# Reshaping a minibinder against an ATP-dependent DNA helicase

The starting design is an 80-residue minibinder that lays two helices against a largely helical site on an ATP-dependent DNA helicase, shown here as what may be a single domain.

Target sequence: MAAFKTFLVETMIDNFMAKISSCQTIDGLEELEKYYDKRVKEVELKSSDDIAIRDALAGKRSEFEGDDEEQEEEF

Starting design: SIAAVLAQVASILRAALRLLAESRASKAELRDVWKDVRIVVSFIIEINADGRDGRELRREGRRMLSRAEREVEKILARRN

Here is the predicted structure of the unmutated complex.
């Protein structure tokens, strides 16, 4: 039971991550953000998964804003 | 591609039906698992229905889910 529920959640996350990666517009990204907030919380999502999804959304947003490499990625 | 999404939905539903039919878990636990299956399958259908074949995907995905629901009801009824 637990293994199958884990499989379900991971499959859902994989599908959502793929949609984020293929997203081509800010408007589309905002729709994904809204959909995530509304629907995905209906399942018992781990905090680590939520963080990963929100990081992916933020990263995609940066791509659309013409991000440069002057960010302080180096320590 | 809606064909890939529908194949994934079919695979999930087959795995769920097999699990429910074979599991020794309580009826309540089986219902809880099926609730999660419905949520996840519905999510997969809806997030992928934004393309040019979205209506077809939604229609076919919901038909698959409805048919699986009837099979689940039969499985649960036999465990009374």
């Amino acid at each position: 039971m637990a293994a199958f529920k884990t499989f379900l959640v991971e499959t859902m996350i994989d599908n959502f991550m793929a949609k984020i990666s293929s997203c081509q517009t800010i408007d589309g990204l905002e729709e994904l953000e809204k959909y995530y907030d509304k629907r995905v919380k209906e399942v018992e999502l781990k905090s680590s998964d939520d963080i990963a999804i929100r990081d992916a959304l933020a990263g995609k947003r940066s791509e659309f804003e013409g991000d440069d490499e002057e960010q302080e990625e180096e320590f | 591609s809606i064909a890939a999404v529908l194949a994934q939905v079919a695979s999930i539903l087959r795995a769920a039906l097999r699990l429910l039919a074979e599991s020794r878990a309580s009826k309540a636990e089986l219902r809880d698992v099926w609730k999660d299956v419905r949520i996840v399958v519905s999510f997969i259908i809806e997030i992928n229905a934004d393309g040019r074949d979205g209506r077809e995907l939604r229609r076919e995905g919901r038909r698959m889910l409805s048919r699986a629901e009837r099979e689940v009801e039969k499985i649960l009824a036999r465990r009374n």

The binder's first helix touches target Met1, Phe4 and Asn15. Its second runs from target Met1 past Leu8 and Met12 to Tyr35, while binder aspartates form salt bridges with target Lys5 and Lys19. All structures and binding effects here are computed predictions, not experimental measurements. Each step mutates the running best, initially the starting design, and is compared with it.

## Step 1

How does predicted affinity respond to mutating binder aspartate 32 to asparagine, isoleucine 39 to tyrosine and isoleucine 44 to valine?

Result: It holds about steady, so the starting design stays. On the second helix, Asn32 gives up the salt bridge to target Lys5. Tyr39 keeps target Val43, adds Met12 and Glu42, and hydrogen-bonds to the Arg39 backbone, while Val44 still touches target Asn15. Gains and losses may cancel.

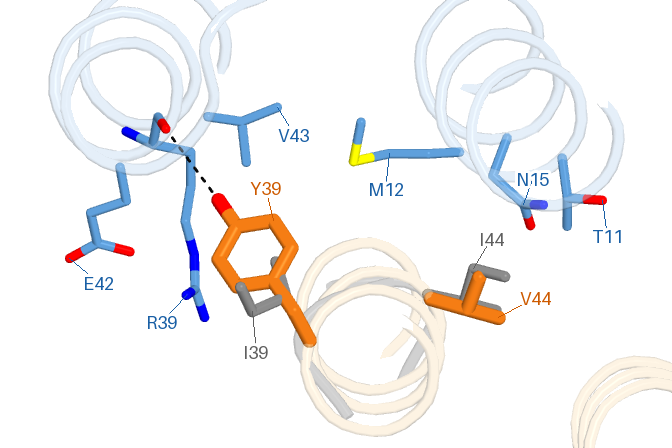
Isoleucine 39 to tyrosine and isoleucine 44 to valine, with old side chains gray, new ones orange and target residues, including Met12, Asn15 and Arg39, blue. These views use one predicted model apiece and draw its polar contacts as dashes; some don't hold up in repeat predictions, and the text doesn't count them.

## Step 2

Would leucine 19 to valine and alanine 21 to arginine make binding worse or better?

Result: Neither, by prediction, and the pair is dropped. On the first helix, the smaller Val19 still reaches target Met1 and Phe4. Position 21 makes no lasting target contact as either residue.

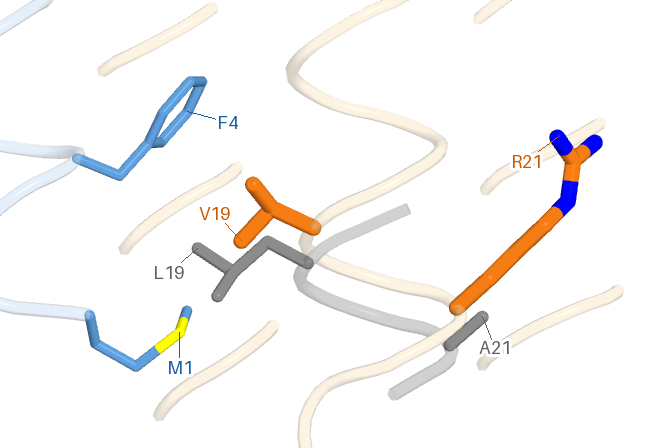
Leucine 19 to valine and alanine 21 to arginine, with target Met1 and Phe4.

## Step 3

How do aspartate 32 to glutamate and phenylalanine 43 to isoleucine rate as changes to binding?

Result: Beneficial, the prediction suggests, and both enter the running best. Glu32 loses the salt bridge to target Lys5. Ile43 keeps target Met12, Tyr35, Arg39 and Val40 but leaves Phe16. Nearby, binder Glu46 gains a hydrogen bond to target Tyr35 and a salt bridge to Arg39. Removing the bulky ring may let these form, though neither mutation is tested alone.

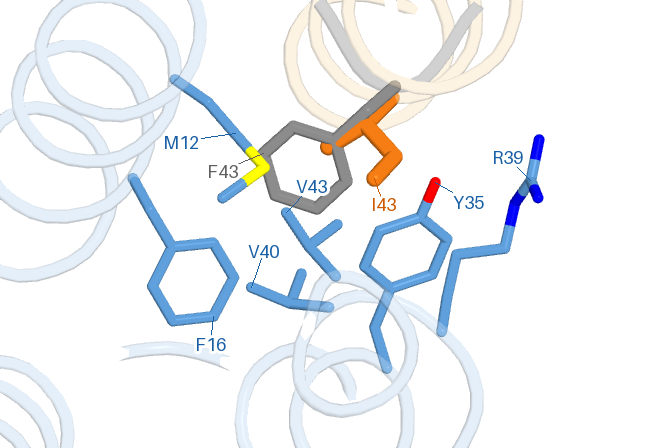
Phenylalanine 43 to isoleucine, with target Met12, Phe16, Tyr35 and Arg39.

## Step 4

Would valine 37 to tryptophan and isoleucine 44 to methionine disrupt binding?

Result: Yes, predicted binding suffers severely, and both are discarded. Val37 lies against target Phe4 and Leu8, and Ile44 against Asn15. The variant cannot be placed reliably, so its contacts are unknown. Tryptophan may simply be too large for the space valine fills.

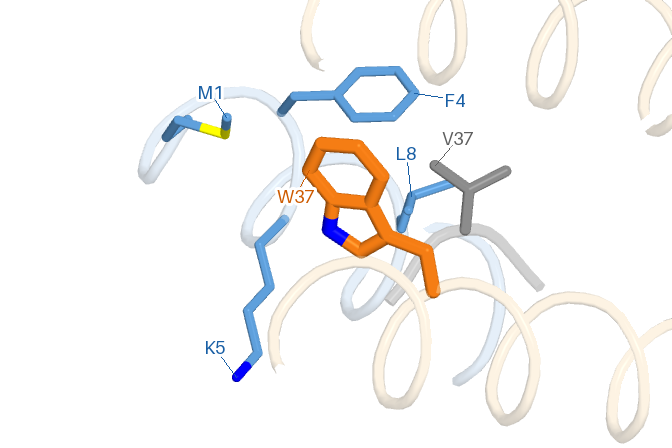
Valine 37 to tryptophan, with target Met1, Phe4, Lys5 and Leu8.

## Step 5

Which label fits glutamine 8 to arginine, valine 33 to leucine and isoleucine 44 to glutamate: beneficial, detrimental or neutral?

Result: Strongly detrimental in the model, so none is kept. Arg8 touches target Asn15 without glutamine's hydrogen bond, while Glu44 gains one to that residue. Leu33 retains target Met1 and Phe4. Partly burying a charge at position 44 could cost more than the new bond repays.

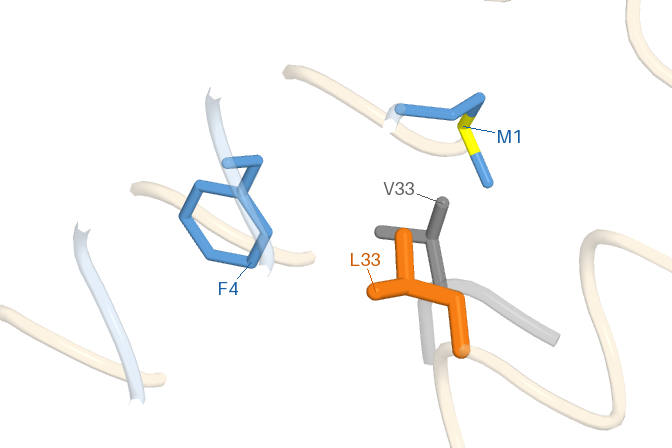
Valine 33 to leucine, with target Met1 and Phe4.

## Step 6

What happens to predicted affinity with valine 37 to threonine and isoleucine 39 to valine?

Result: It rises, and both mutations are carried forward. Thr37, similar in size to valine, keeps target Leu8 but leaves Phe4. Position 39 only grazes target Arg39 and Val43 before and after. Elsewhere, binder Gln8 picks up target Thr11, and binder Leu30 meets Met1. The local contacts do not readily explain the gain.

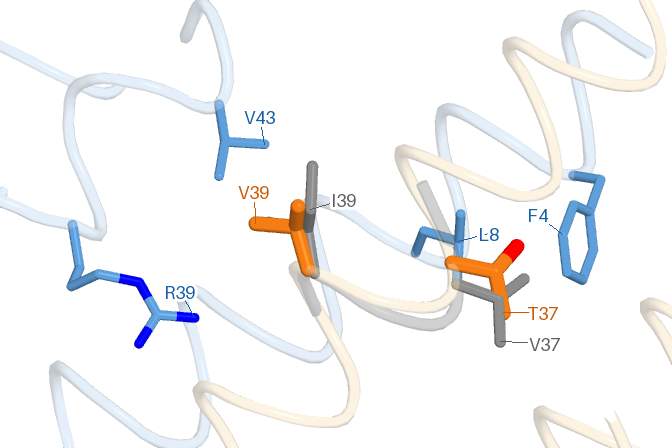
Valine 37 to threonine and isoleucine 39 to valine, with target Phe4, Leu8, Arg39 and Val43.

## Step 7

Would the binder fare worse or better with glutamate 46 to valine and isoleucine 47 to threonine?

Result: Far worse, as modelled, and the running best stands. Val46 touches target Tyr35 but can supply neither the hydrogen bond to it nor the salt bridge to Arg39. Thr47 keeps target Phe16, Lys19 and Tyr35 and adds hydrogen bonds to Asn15 and Lys19. These apparently cannot offset the losses, which include binder Gln8's bond to Asn15.

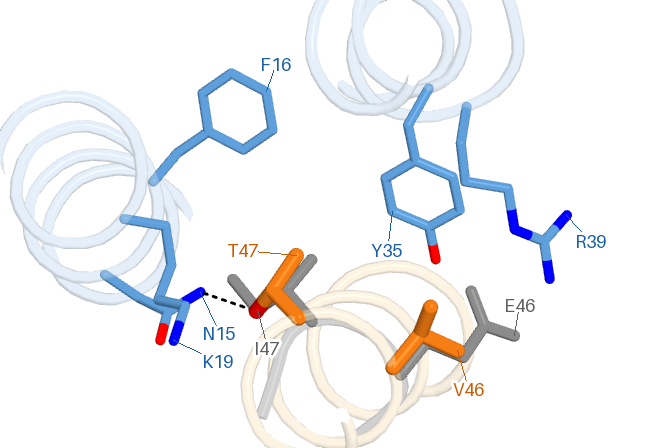
Glutamate 46 to valine and isoleucine 47 to threonine, with target Asn15, Lys19, Tyr35 and Arg39.

## Step 8

How should aspartate 36 to tyrosine, valine 39 to glutamine and glutamate 46 to methionine be rated?

Result: Harmful to predicted binding, so all are set aside. Tyr36 rests against target Lys5, Leu8 and Val9 and hydrogen-bonds to the Val43 backbone. Gln39 loses valine's faint contacts, and Met46 keeps only its packing against target Tyr35. The salt bridges to target Lys5 and Arg39 both vanish, suggesting that extra packing is a poor substitute for paired charges.

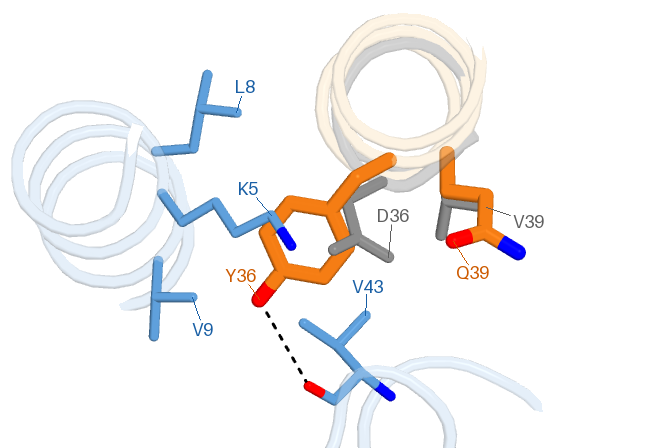
Aspartate 36 to tyrosine and valine 39 to glutamine, with target Lys5, Leu8, Val9 and Val43.

## Step 9

Would binding be disrupted by leucine 19 to phenylalanine and valine 40 to methionine?

Result: Yes, it is predicted to weaken, and neither stays. Phe19 touches the same target Met1 and Phe4, while Met40 adds target Val43 to Leu8 and Met12. Binder Leu30 and Ile43 each lose a contact, so the larger side chains may nudge their neighbours off the surface.

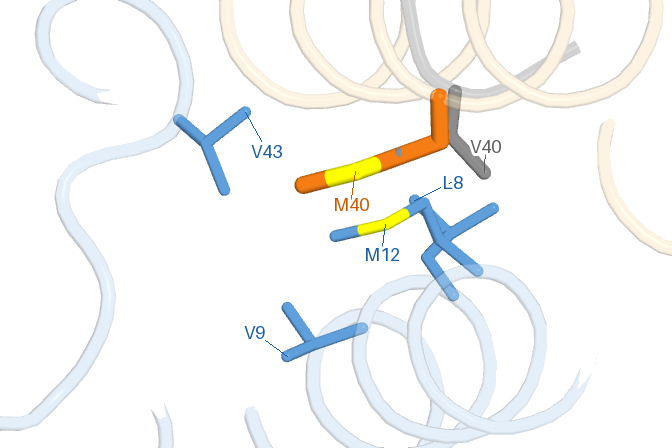
Binder valine 40 to methionine, with target Leu8, Met12 and Val43.

## Step 10

Taken together, are isoleucine 12 to histidine, aspartate 36 to tryptophan and threonine 37 to phenylalanine beneficial, detrimental or neutral?

Result: Detrimental, by prediction, leaving the running best unchanged. On the first helix, His12 adds target Leu8 to Phe7. Trp36 trades the salt bridge for packing against target Lys5, Val9 and Val43, and Phe37 shifts from target Leu8 to Met1, Phe4 and Lys5. Binder Gln8 loses its contacts, hinting that the rings alter how the binder sits.

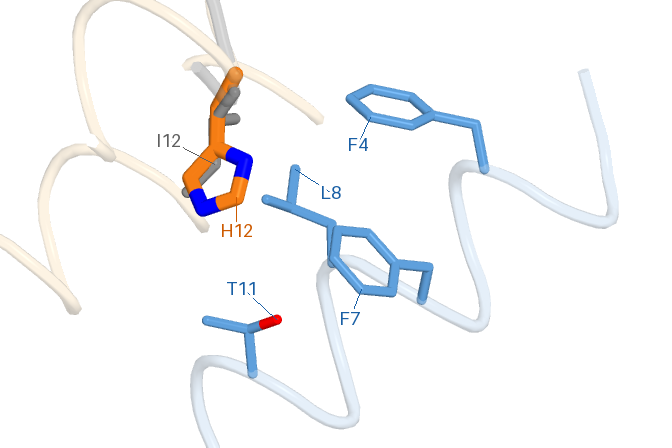
Isoleucine 12 to histidine, with target Phe4, Phe7, Leu8 and Thr11.

## Step 11

How does predicted affinity change with isoleucine 44 to leucine and glutamate 46 to isoleucine?

Result: It falls, and the pair is dropped. Leu44 keeps target Asn15 but loses Met12. Ile46 still meets target Tyr35, without glutamate's polar links to Tyr35 and Arg39. This again points to a preference for an acid at position 46, though leucine may share the blame.

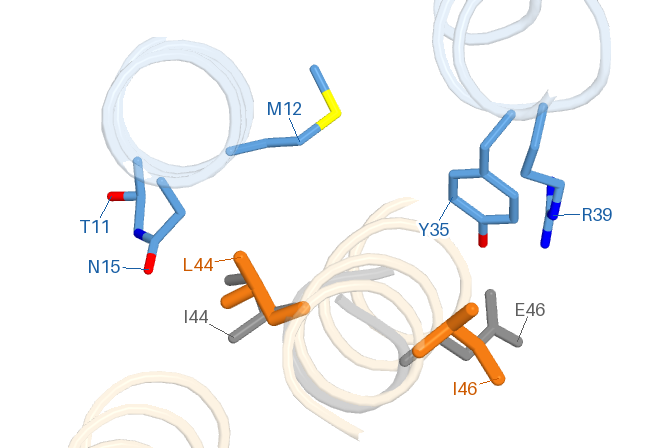
Isoleucine 44 to leucine and glutamate 46 to isoleucine, with target Met12, Asn15, Tyr35 and Arg39.

## Step 12

Would isoleucine 12 to glutamate, alanine 15 to arginine and serine 42 to glycine leave binding worse or better?

Result: Much worse in the prediction, so none is adopted. Glu12 moves from target Phe7 to Leu8, and Arg15 spreads from target Phe4 onto Phe7, placing charges on an oily patch that probably suits them poorly. Gly42 loses a glancing contact with target Arg39 and may loosen the second helix.

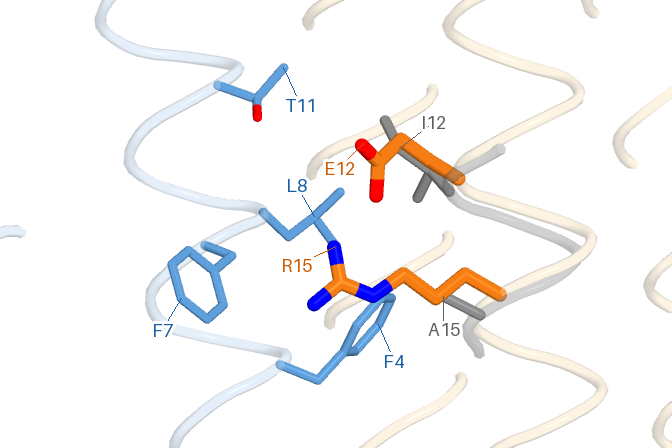
Isoleucine 12 to glutamate and alanine 15 to arginine, with target Phe4, Phe7 and Leu8.

## Step 13

What rating suits glutamate 46 to arginine and isoleucine 47 to lysine?

Result: Very harmful, as computed, and both are discarded. No dependable bound arrangement emerges, so the new contacts are unknown. Glu46 pairs with target Arg39 and Ile47 lies against target Lys19, so positive charges at these positions would plausibly be repelled.

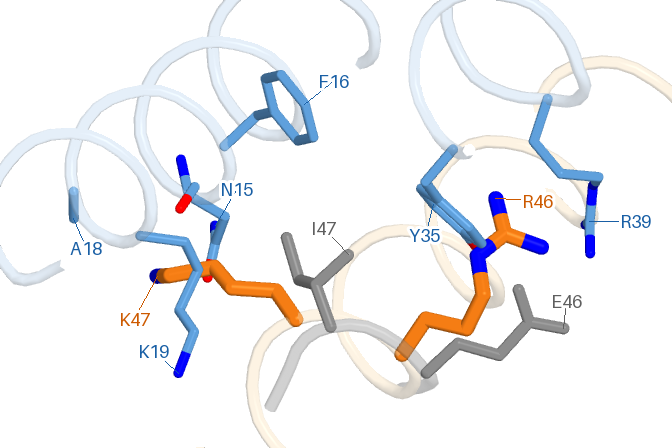
Glutamate 46 to arginine and isoleucine 47 to lysine, overlaid on the earlier design's pose, with target Lys19, Tyr35 and Arg39.

## Step 14

Would alanine 16 to methionine and isoleucine 47 to tyrosine disrupt binding?

Result: Yes, modelled binding drops sharply, and the running best stands. Met16 touches target Phe4, as alanine does. Tyr47 keeps target Phe16, Lys19 and Tyr35 but loses Asn15. Binder Leu30 and Ile43 also shed contacts. Crowding is possible, but these modest changes hardly explain so large a fall.

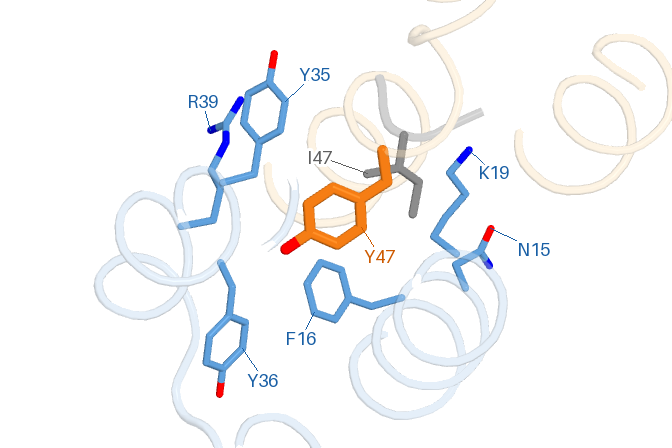
Isoleucine 47 to tyrosine, with target Asn15, Phe16, Lys19 and Tyr35.

## Step 15

Is the combination of leucine 20 to methionine, lysine 35 to arginine and serine 42 to aspartate beneficial, detrimental or neutral?

Result: Beneficial in the model, and all three join the running best. Binder positions 20 and 35 have no stable target contact before or after. Where serine only brushes target Arg39, Asp42 forms a salt bridge, a plausible but unisolated source of the gain. Binder Ile43 also reaches target Phe16 and Ile47 reaches Leu32, although Glu46 loses its hydrogen bond to target Tyr35.

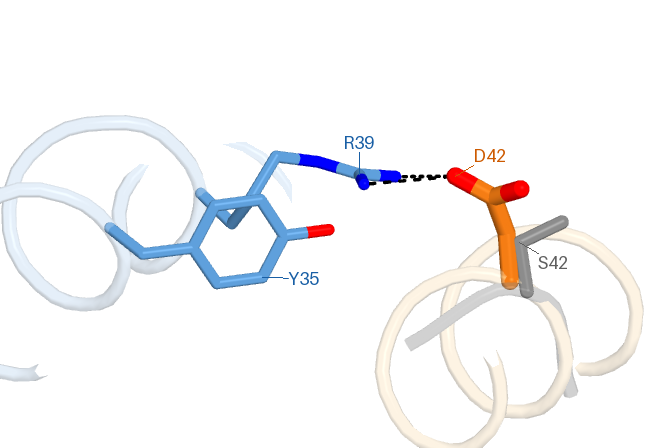
Serine 42 to aspartate, with target Tyr35 and Arg39.

## Step 16

What do leucine 19 to valine and valine 33 to alanine do to predicted affinity?

Result: It falls, and neither is kept. Val19 retains target Met1 and Phe4, but Ala33 loses Phe4 and scarcely reaches Met1. Since Val19 is tolerated in step 2, albeit in an earlier design, the lost packing at position 33 is the likelier cause.

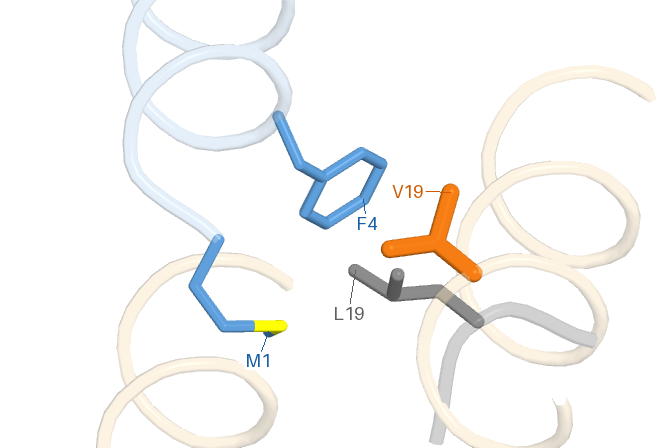
Leucine 19 to valine, with target Met1 and Phe4.

## Which design is best overall?

The design from step 15 leads, with a confidently modelled interface and far better predicted binding than the start. It carries Met20, Glu32, Arg35, Thr37, Val39, Asp42 and Ile43.

Final design: SIAAVLAQVASILRAALRLMAESRASKAELREVWRDTRVVVDIIIEINADGRDGRELRREGRRMLSRAEREVEKILARRN

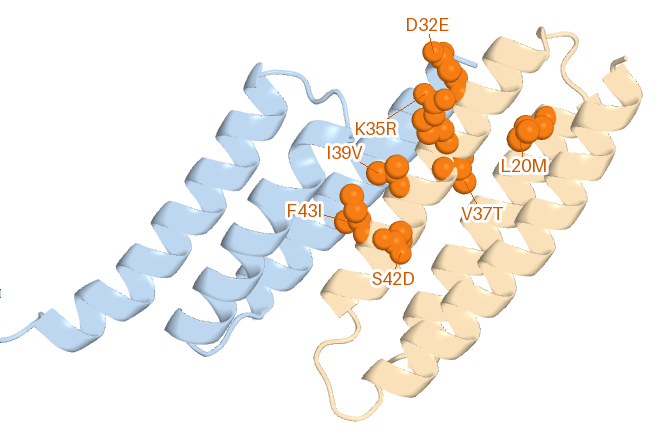
The final complex, with the target pale blue, the binder pale orange and side chains that differ from the start as orange spheres.

## What does this target want from a binder?

Because mutations come in groups, preferences at single positions are inferences. The predictions favor small to medium nonpolar side chains over target Met1, Phe4, Phe7 and Leu8, supplied by binder Ile12, Ala16, Leu19, Val33 and Val40 alongside the compact Thr37. Further along, they favor isoleucines at binder positions 43, 44 and 47, covering target Met12, Asn15, Phe16 and Tyr35.

Around this core they favor acids facing the target's positive charges: binder Asp36 at Lys5, Asp42 at Arg39 with Glu46 nearby, and the unvaried Asp50 at Lys19. Binder Gln8 and Asn48 offer hydrogen bonds to target Asn15.

The predictions argue against large rings at binder positions 36, 37 and 47, charges at 12, 15, 44 and 47, trimming Val33 to alanine, and trading Asp36 or Glu46 for uncharged packing.